Minibinder design against a GntR family regulator

The target is a GntR family transcriptional regulator from Bacillota.

Target sequence: MFELDVRSRRPIYEQLVDKIKESIISQILKPDEKLPSVRMLSKELTINPNTIQKAYSELERQGYIYSIPGKGNFVAPIDLMPNQQKLKEIKLQLTHLLAEAIYLGLTKKELNEWFDEAKRKTEGGQIDDQSSTSQ

Starting binder sequence: DDEDAQELLLRLLQADDPADARRYYRRFQRRQRQRGGGDPEFAAWVERVFRRLLRFLRRRRRRARRARRRRRRR

The predicted pose of the binder on its target:
């Protein structure tokens, strides 16, 4: 079990962004659901409000949340995300990572296993995709 | 502050099995009681996140067990 990431090497801002994003992708945080306010999280977690504001701003820039002035921050609806442009940006980043992984020995079989793992994280194990792929 | 609220929340969100999720949630509840209960809206939000996370992790574990059983049969 991984412990003590808070002390290791990654800023709390990055960890908050990653975990909130993962929770949205996994539908643990649901579309249009209100997130705790910056002030509430700062008080309850004893975290500098600028750190939380930075995390929320980054999530909004990426399209995972939206803000309504005077009302707060909310999980973005899936149908309002700029899917095509976001996927294009993700494709560019992913292609770079895959090229490096292939250079280091990643096989297509392993890549398929990675895809299945990512799929499970988004659906909570609901999807019954049992297809074996060896290509 | 080895058990501060930010660390416990991050560990809860990072939990990859139901036992860890329950452990960190209960530690979070204990810490919040020691601080005078905290904000009820925040506590309700954390509880919703915990319950949804617990359900998600249990479903993922069931799916992983079924996948292993299918490989052994083949």
């Amino acid at each position: 079990m991984f412990e003590l990431d808070v002390r290791s090497r990654r800023p709390i801002y990055e960890q908050l962004v990653d975990k909130i994003k993962e929770s949205i992708i996994s539908q643990i945080l649901k579309p249009d659901e209100k997130l705790p306010s910056v002030r509430m999280l700062s008080k309850e977690l004893t975290i500098n409000p600028n750190t939380i504001q930075k995390a929320y701003s980054e999530l909004e820039r990426q399209g995972y949340i939206y803000s309504i002035p005077g009302k707060g921050n909310f999980v973005a609806p899936i149908d309002l995300m700029p899917n095509q442009q976001k996927l294009k940006e993700i494709k560019l980043q992913l292609t770079h990572l895959l090229a490096e992984a292939i250079y280091l020995g990643l096989t297509k079989k392993e890549l398929n296993e990675w895809f299945d793992e990512a799929k499970r994280k988004t659906e909570g194990g609901q999807i019954d995709d049992q297809s074996s792929t060896s290509q | 502050d080895d058990e501060d609220a930010q660390e416990l929340l991050l560990r809860l969100l990072q939990a990859d099995d139901p036992a860890d999720a329950r452990r960190y949630y209960r530690r979070f509840q204990r810490r919040q009681r020691q601080r005078g209960g905290g904000d009820p809206e925040f506590a309700a939000w954390v509880e919703r996140v915990f319950r949804r996370l617990l359900r998600f992790l249990r479903r993922r574990r069931r799916r992983a067990r079924r996948a292993r059983r299918r490989r052994r049969r083949r």

All structures here are computed, and every effect on binding is a prediction drawn from them, not a measurement.

The first variant, Q6A/F56Y/R69G, ranks higher than the starting design. In the binder's third helix, Tyr56 keeps the packing that Phe56 had against target Ser26, Ile28 and Gly124, and its added hydroxyl allows a hydrogen bond to the backbone of Lys121. Ala6, in the first helix, rests on target Ile47 as the glutamine did, while position 69 has no stable contact with either residue. The hydrogen bond may explain the gain, though no mutation is tested alone. All three are carried forward.

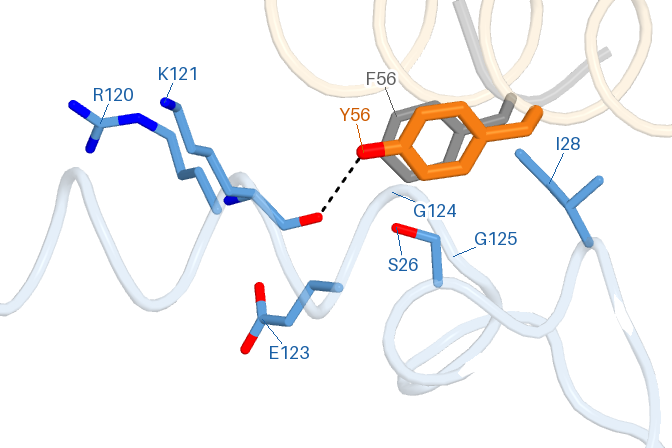
F56Y near target Ser26, Ile28, Lys121 and Gly124, with the old side chain in gray, the new one in orange and target residues in blue. These views use one predicted model apiece and draw its polar contacts as dashes; the text counts only contacts that most of the models share.

R74Q is predicted to be tolerated, ranking about level with the best design so far. Neither arginine nor glutamine at the binder's C-terminus engages the target consistently, and the mutation is not kept.

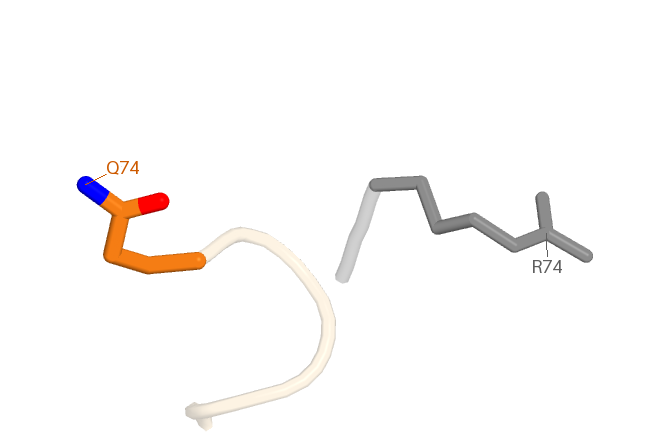
R74Q, with the old binder overlaid on the new pose and no target residue near enough to draw.

For W45F/R52K the predicted effect is strongly negative. In the binder's third helix, Trp45 had covered target Leu29 and Pro36. Arg52 had lain against Ile28 and Lys30, hydrogen bonded to the Ile28 backbone and formed a salt bridge with Glu33. The variant cannot be placed reliably on the target, so its contacts are unknown. Phenylalanine offers less surface than tryptophan, and lysine keeps the charge without arginine's spread of hydrogen bond donors, so either change could be responsible.

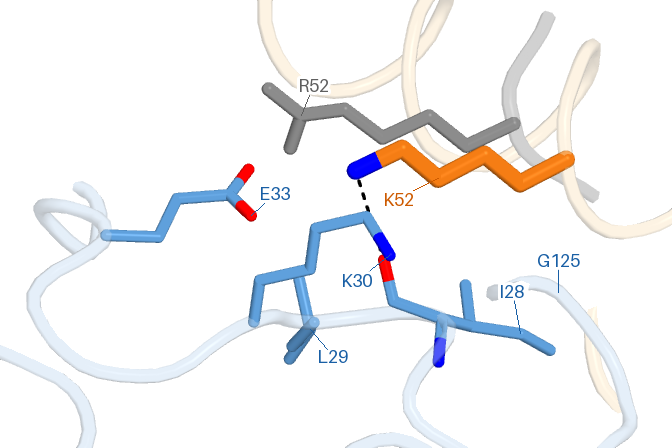
R52K with target Ile28, Leu29, Lys30 and Glu33.

L13E/R63Q/R66L also ranks far lower. Binder Leu13 had packed against target Lys19, whereas Glu13 only grazes Lys19 and Ser23. Gln63 rests on target Arg120 but gives up the salt bridges that Arg63 made with Glu123 and Asp128, and Leu66 brushes Asp129 where the arginine had no lasting partner. Binder Glu41 also leaves Met40, and Arg71 comes close to the like-charged Arg120. Lost packing and lost charge pairing may both contribute.

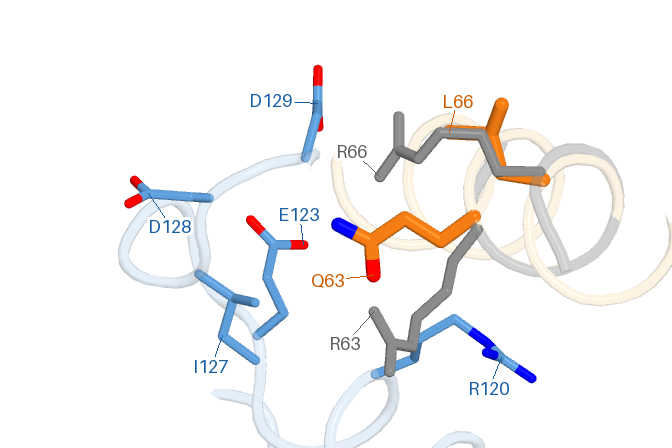
R63Q and R66L near target Arg120, Glu123, Asp128 and Asp129, with the old binder overlaid on the new pose.

F42I/Y56N is predicted to bind more weakly than the best design so far. Binder Ile42 meets the same target residues as Phe42, namely Pro36, Met40, Leu41 and Glu44. Asn56 still touches Gly124 and hydrogen bonds to the Ser26 backbone, but loses the Ile28 packing and the Lys121 hydrogen bond. The binder shifts, bringing its Gln32, Val49 and Arg60 against target Glu44, Ile28 and Arg120, respectively. These contacts apparently do not make up for replacing two aromatic rings with smaller groups.

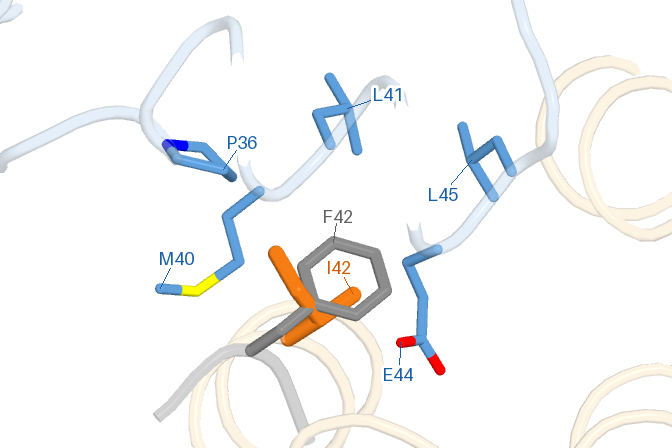
F42I with target Pro36, Met40, Leu41, Glu44 and Leu45.

The calculation strongly disfavors L10S/D39R/W45L. Binder Leu10 had packed on target Gln15 and Lys19, the backbone of loop residue Asp39 had hydrogen bonded to Glu44, and Trp45 had rested on Leu29 and Pro36. No dependable pose emerges to show what replaces them. Serine and leucine both reduce the nonpolar surface at their positions. This variant and W45F/R52K each remove Trp45, which suggests that the large ring matters, although neither isolates it.

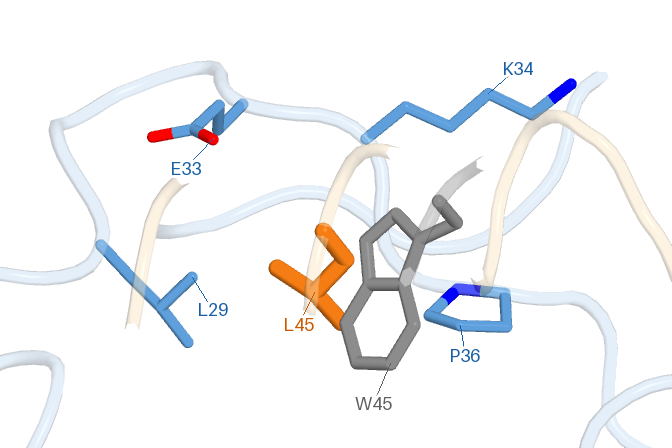
W45L with target Leu29, Glu33, Lys34 and Pro36.

Q14A is predicted to be advantageous. In the binder's first helix, alanine packs against target Lys19 just as glutamine did, and the only other contact change is the loss of the salt bridge from binder Arg63 to Glu123. The contacts do not explain the gain, though a short side chain may fit more easily beside the lysine. The mutation joins the best design so far.

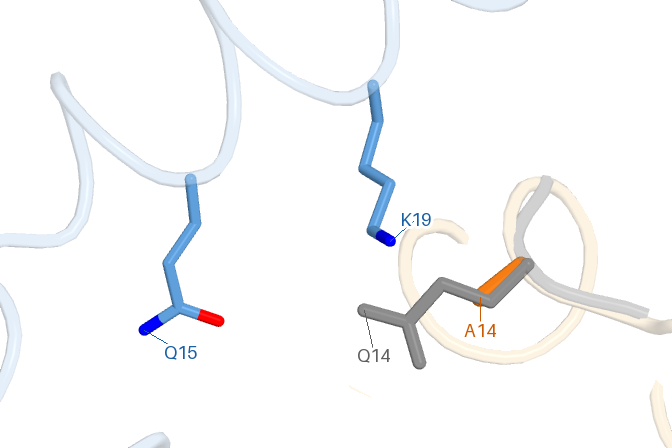
Q14A with target Gln15 and Lys19.

A5Y/D39K is predicted to bind much more weakly. Binder Ala5 had touched target Leu45, and the bulkier Tyr5 reaches Glu44 as well. Lys39 keeps the packing and backbone hydrogen bond to Glu44 and removes the like-charge pairing of Asp39, which on its own looks helpful. However, the pose moves and binder Gln32 loses its hydrogen bond to Glu44. The tyrosine may be too large for this spot, or the loop may suit aspartate better.

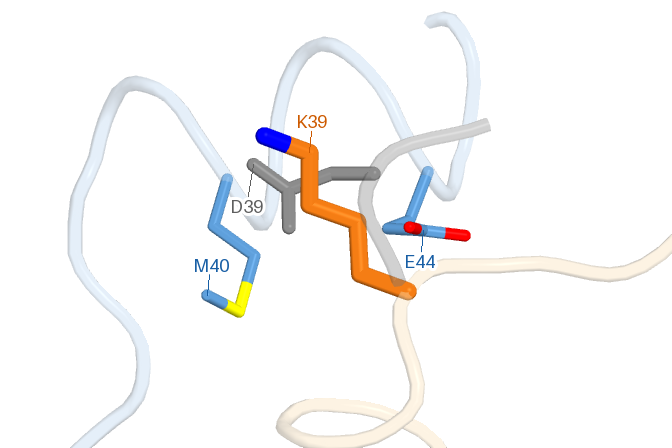
D39K with target Met40 and Glu44.

A14G/F42Y is favored by the calculation. Gly14 has only a glancing contact with target Lys19, where alanine had packed. Tyr42 stays against Met40, Leu41 and Glu44 but no longer reaches Pro36 or Leu45. Binder Asp39 moves its packing from Glu44 to Met40, and Gln32 loses its hydrogen bond to Glu44. A ring with a polar tip may suit this partly nonpolar, partly acidic patch, but the contacts give no clear reason for the gain. Both mutations are carried forward.

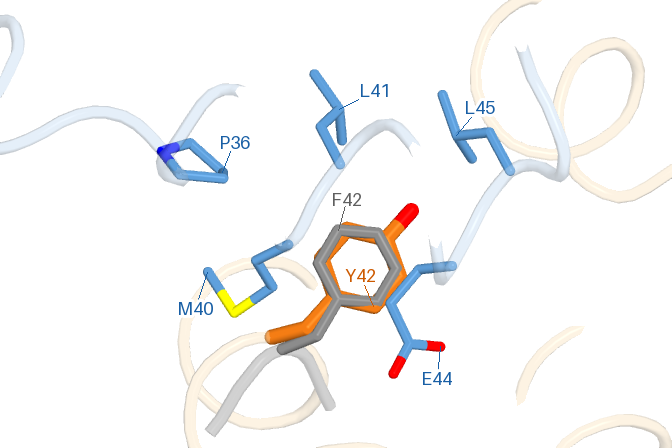
F42Y with target Pro36, Met40, Leu41, Glu44 and Leu45.

G14A/F28L ranks lower than the new best design so far. Ala14 restores the packing on target Lys19, and binder Arg59 gains a hydrogen bond to the Gly124 backbone. Position 28, in the binder's second helix, has no persistent target contact as either phenylalanine or leucine. Glycine may be preferable at position 14, or Phe28 may support the binder's own fold, and this pair cannot separate the two.

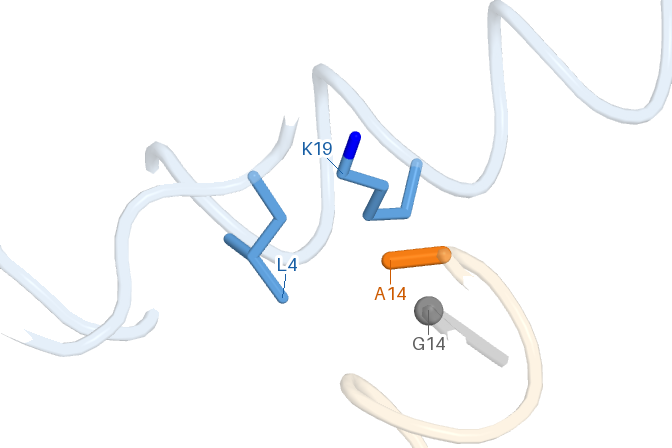
G14A with target Leu4 and Lys19.

L53F is predicted to be damaging. Both side chains pack on target Ile28 from the binder's third helix, and no contact changes elsewhere. As the only mutation, it suggests that branched leucine fits against the isoleucine better than a larger, flat ring.

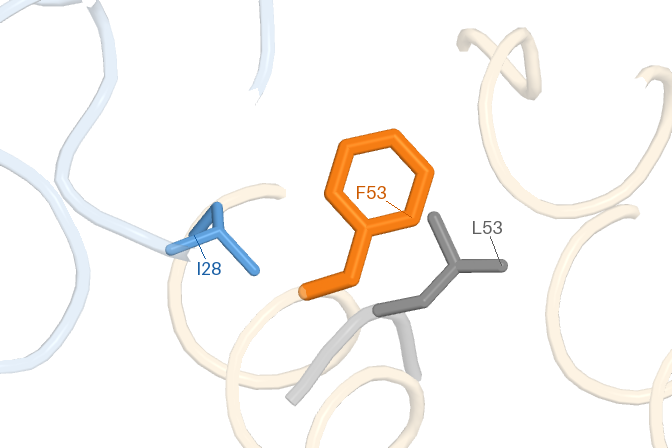
L53F with target Ile28.

The predicted effect of R68L is neutral. This position, late in the binder's third helix, stays clear of the target whether charged or nonpolar, and Arg68 is retained.

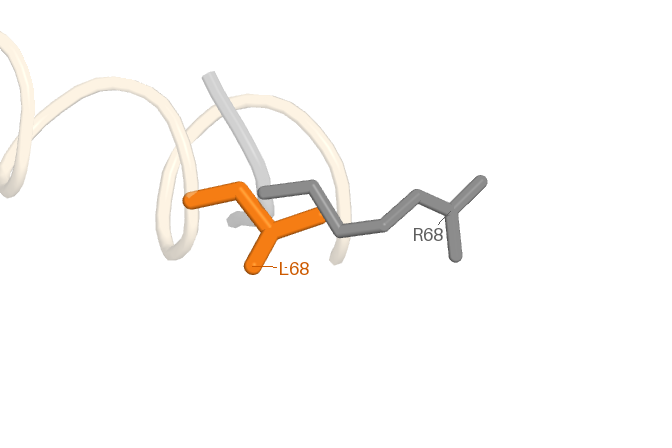
R68L, with no target residue close enough to show.

A5I/A6I/R35P is strongly disfavored. Binder Ile5 keeps the contact with target Leu45, while Ile6 stays on Leu45 and trades Ile47 for Ile12. Pro35, in the second helix, loses the salt bridge from Arg35 to Glu44 and makes no regular contact in its place. A salt bridge from binder Arg48 to Glu33 appears but does not rescue the variant. Proline tends to disrupt helices, and the isoleucines may crowd a surface that accommodates alanine, so there are several plausible causes.

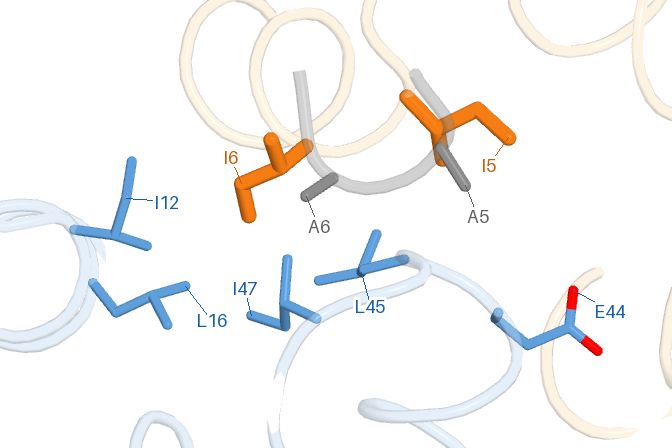
A5I and A6I with target Ile12, Leu16, Glu44, Leu45 and Ile47.

A67G leaves the ranking essentially unchanged. Neither residue holds a contact with the target from this part of the third helix. Binder Arg48 again pairs with Glu33, with no evident benefit, and the mutation is not adopted.

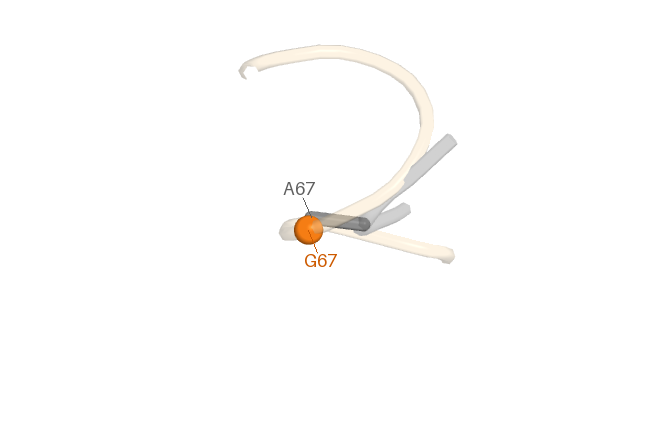
A67G, with no target residue within drawing range.

G37K is predicted to be tolerated. The lysine, in the loop before the binder's third helix, finds no steady partner on the target, just as the glycine had none. Binder Arg48 pairs with Glu33 and Ala6 slips off Leu45, without a net effect, so Gly37 stays.

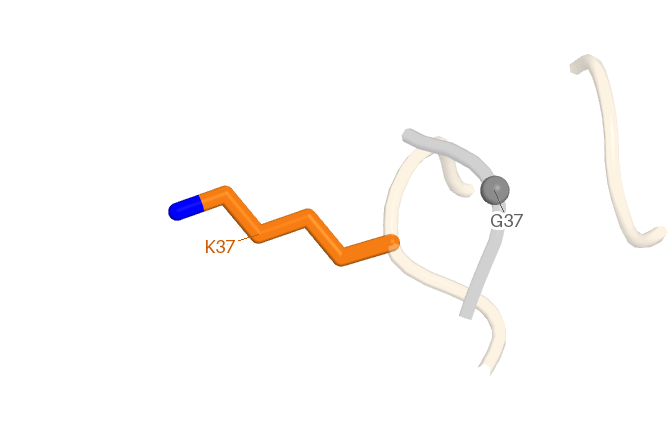
G37K, with no target residue nearby to draw.

R74Q, now made on the current best design so far, again ranks about the same. The terminal residue remains uninvolved, and the Arg48 salt bridge to target Glu33 appears once more without improving the prediction. The mutation is not kept.

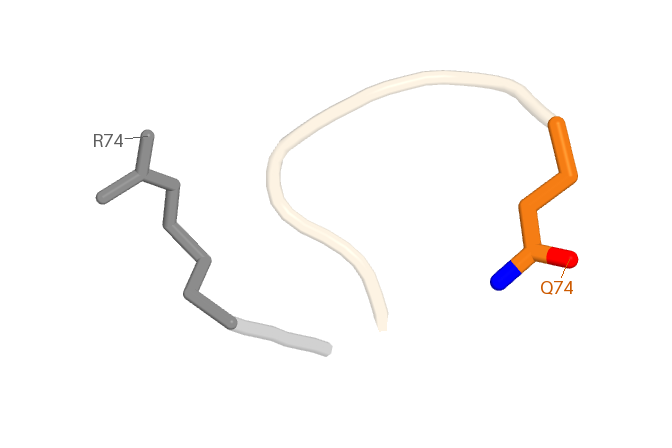
R74Q, with the old binder superposed on the new pose and no target residue close enough to draw.

The best design overall is the one produced by A14G/F42Y, which differs from the start by Q6A/Q14G/F42Y/F56Y/R69G. It ranks far higher than the starting design, and its interface is predicted with confidence.

Final binder sequence: DDEDAAELLLRLLGADDPADARRYYRRFQRRQRQRGGGDPEYAAWVERVFRRLLRYLRRRRRRARRARGRRRRR

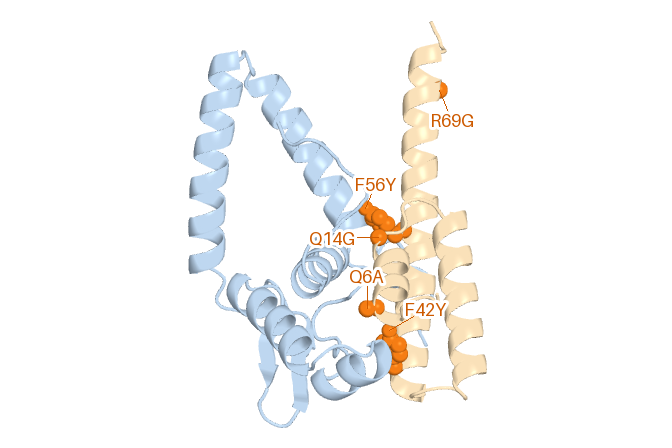
The whole final complex, with the target in pale blue, the binder in pale orange and side chains that differ from the start as orange spheres.

Against this target, the predictions favor a first helix with small residues at positions 5 and 6, next to target Leu45 and Ile47, and leucines at 9, 10 and 13 covering Leu45, Gln15, Leu16 and Lys19. Beside Lys19, position 14 does better as alanine than as glutamine, and the best design has glycine. Target Glu44 is held by a salt bridge from binder Arg35 and a backbone hydrogen bond from Asp39.

In the third helix, the favored design places Tyr42 on target Met40, Leu41 and Glu44, Trp45 on Leu29 and Pro36, and Leu53 on Ile28. Arg52 bridges the Ile28 backbone and Glu33. Tyr56 packs on Ser26 and Ile28, and its earlier hydrogen bond to Lys121 is absent from the final model, so the ring may matter more than that bond.

The calculation disfavors phenylalanine at 53. It also disfavors variants that shrink the aromatics at 42, 45 or 56, replace Arg52, make Leu10 or Leu13 polar, enlarge Ala5, put a positive charge at 39 or introduce proline at 35, although these were tested only in combinations. The substitutions tried at 37, 67, 68 and 74, which lie outside the interface, make little predicted difference.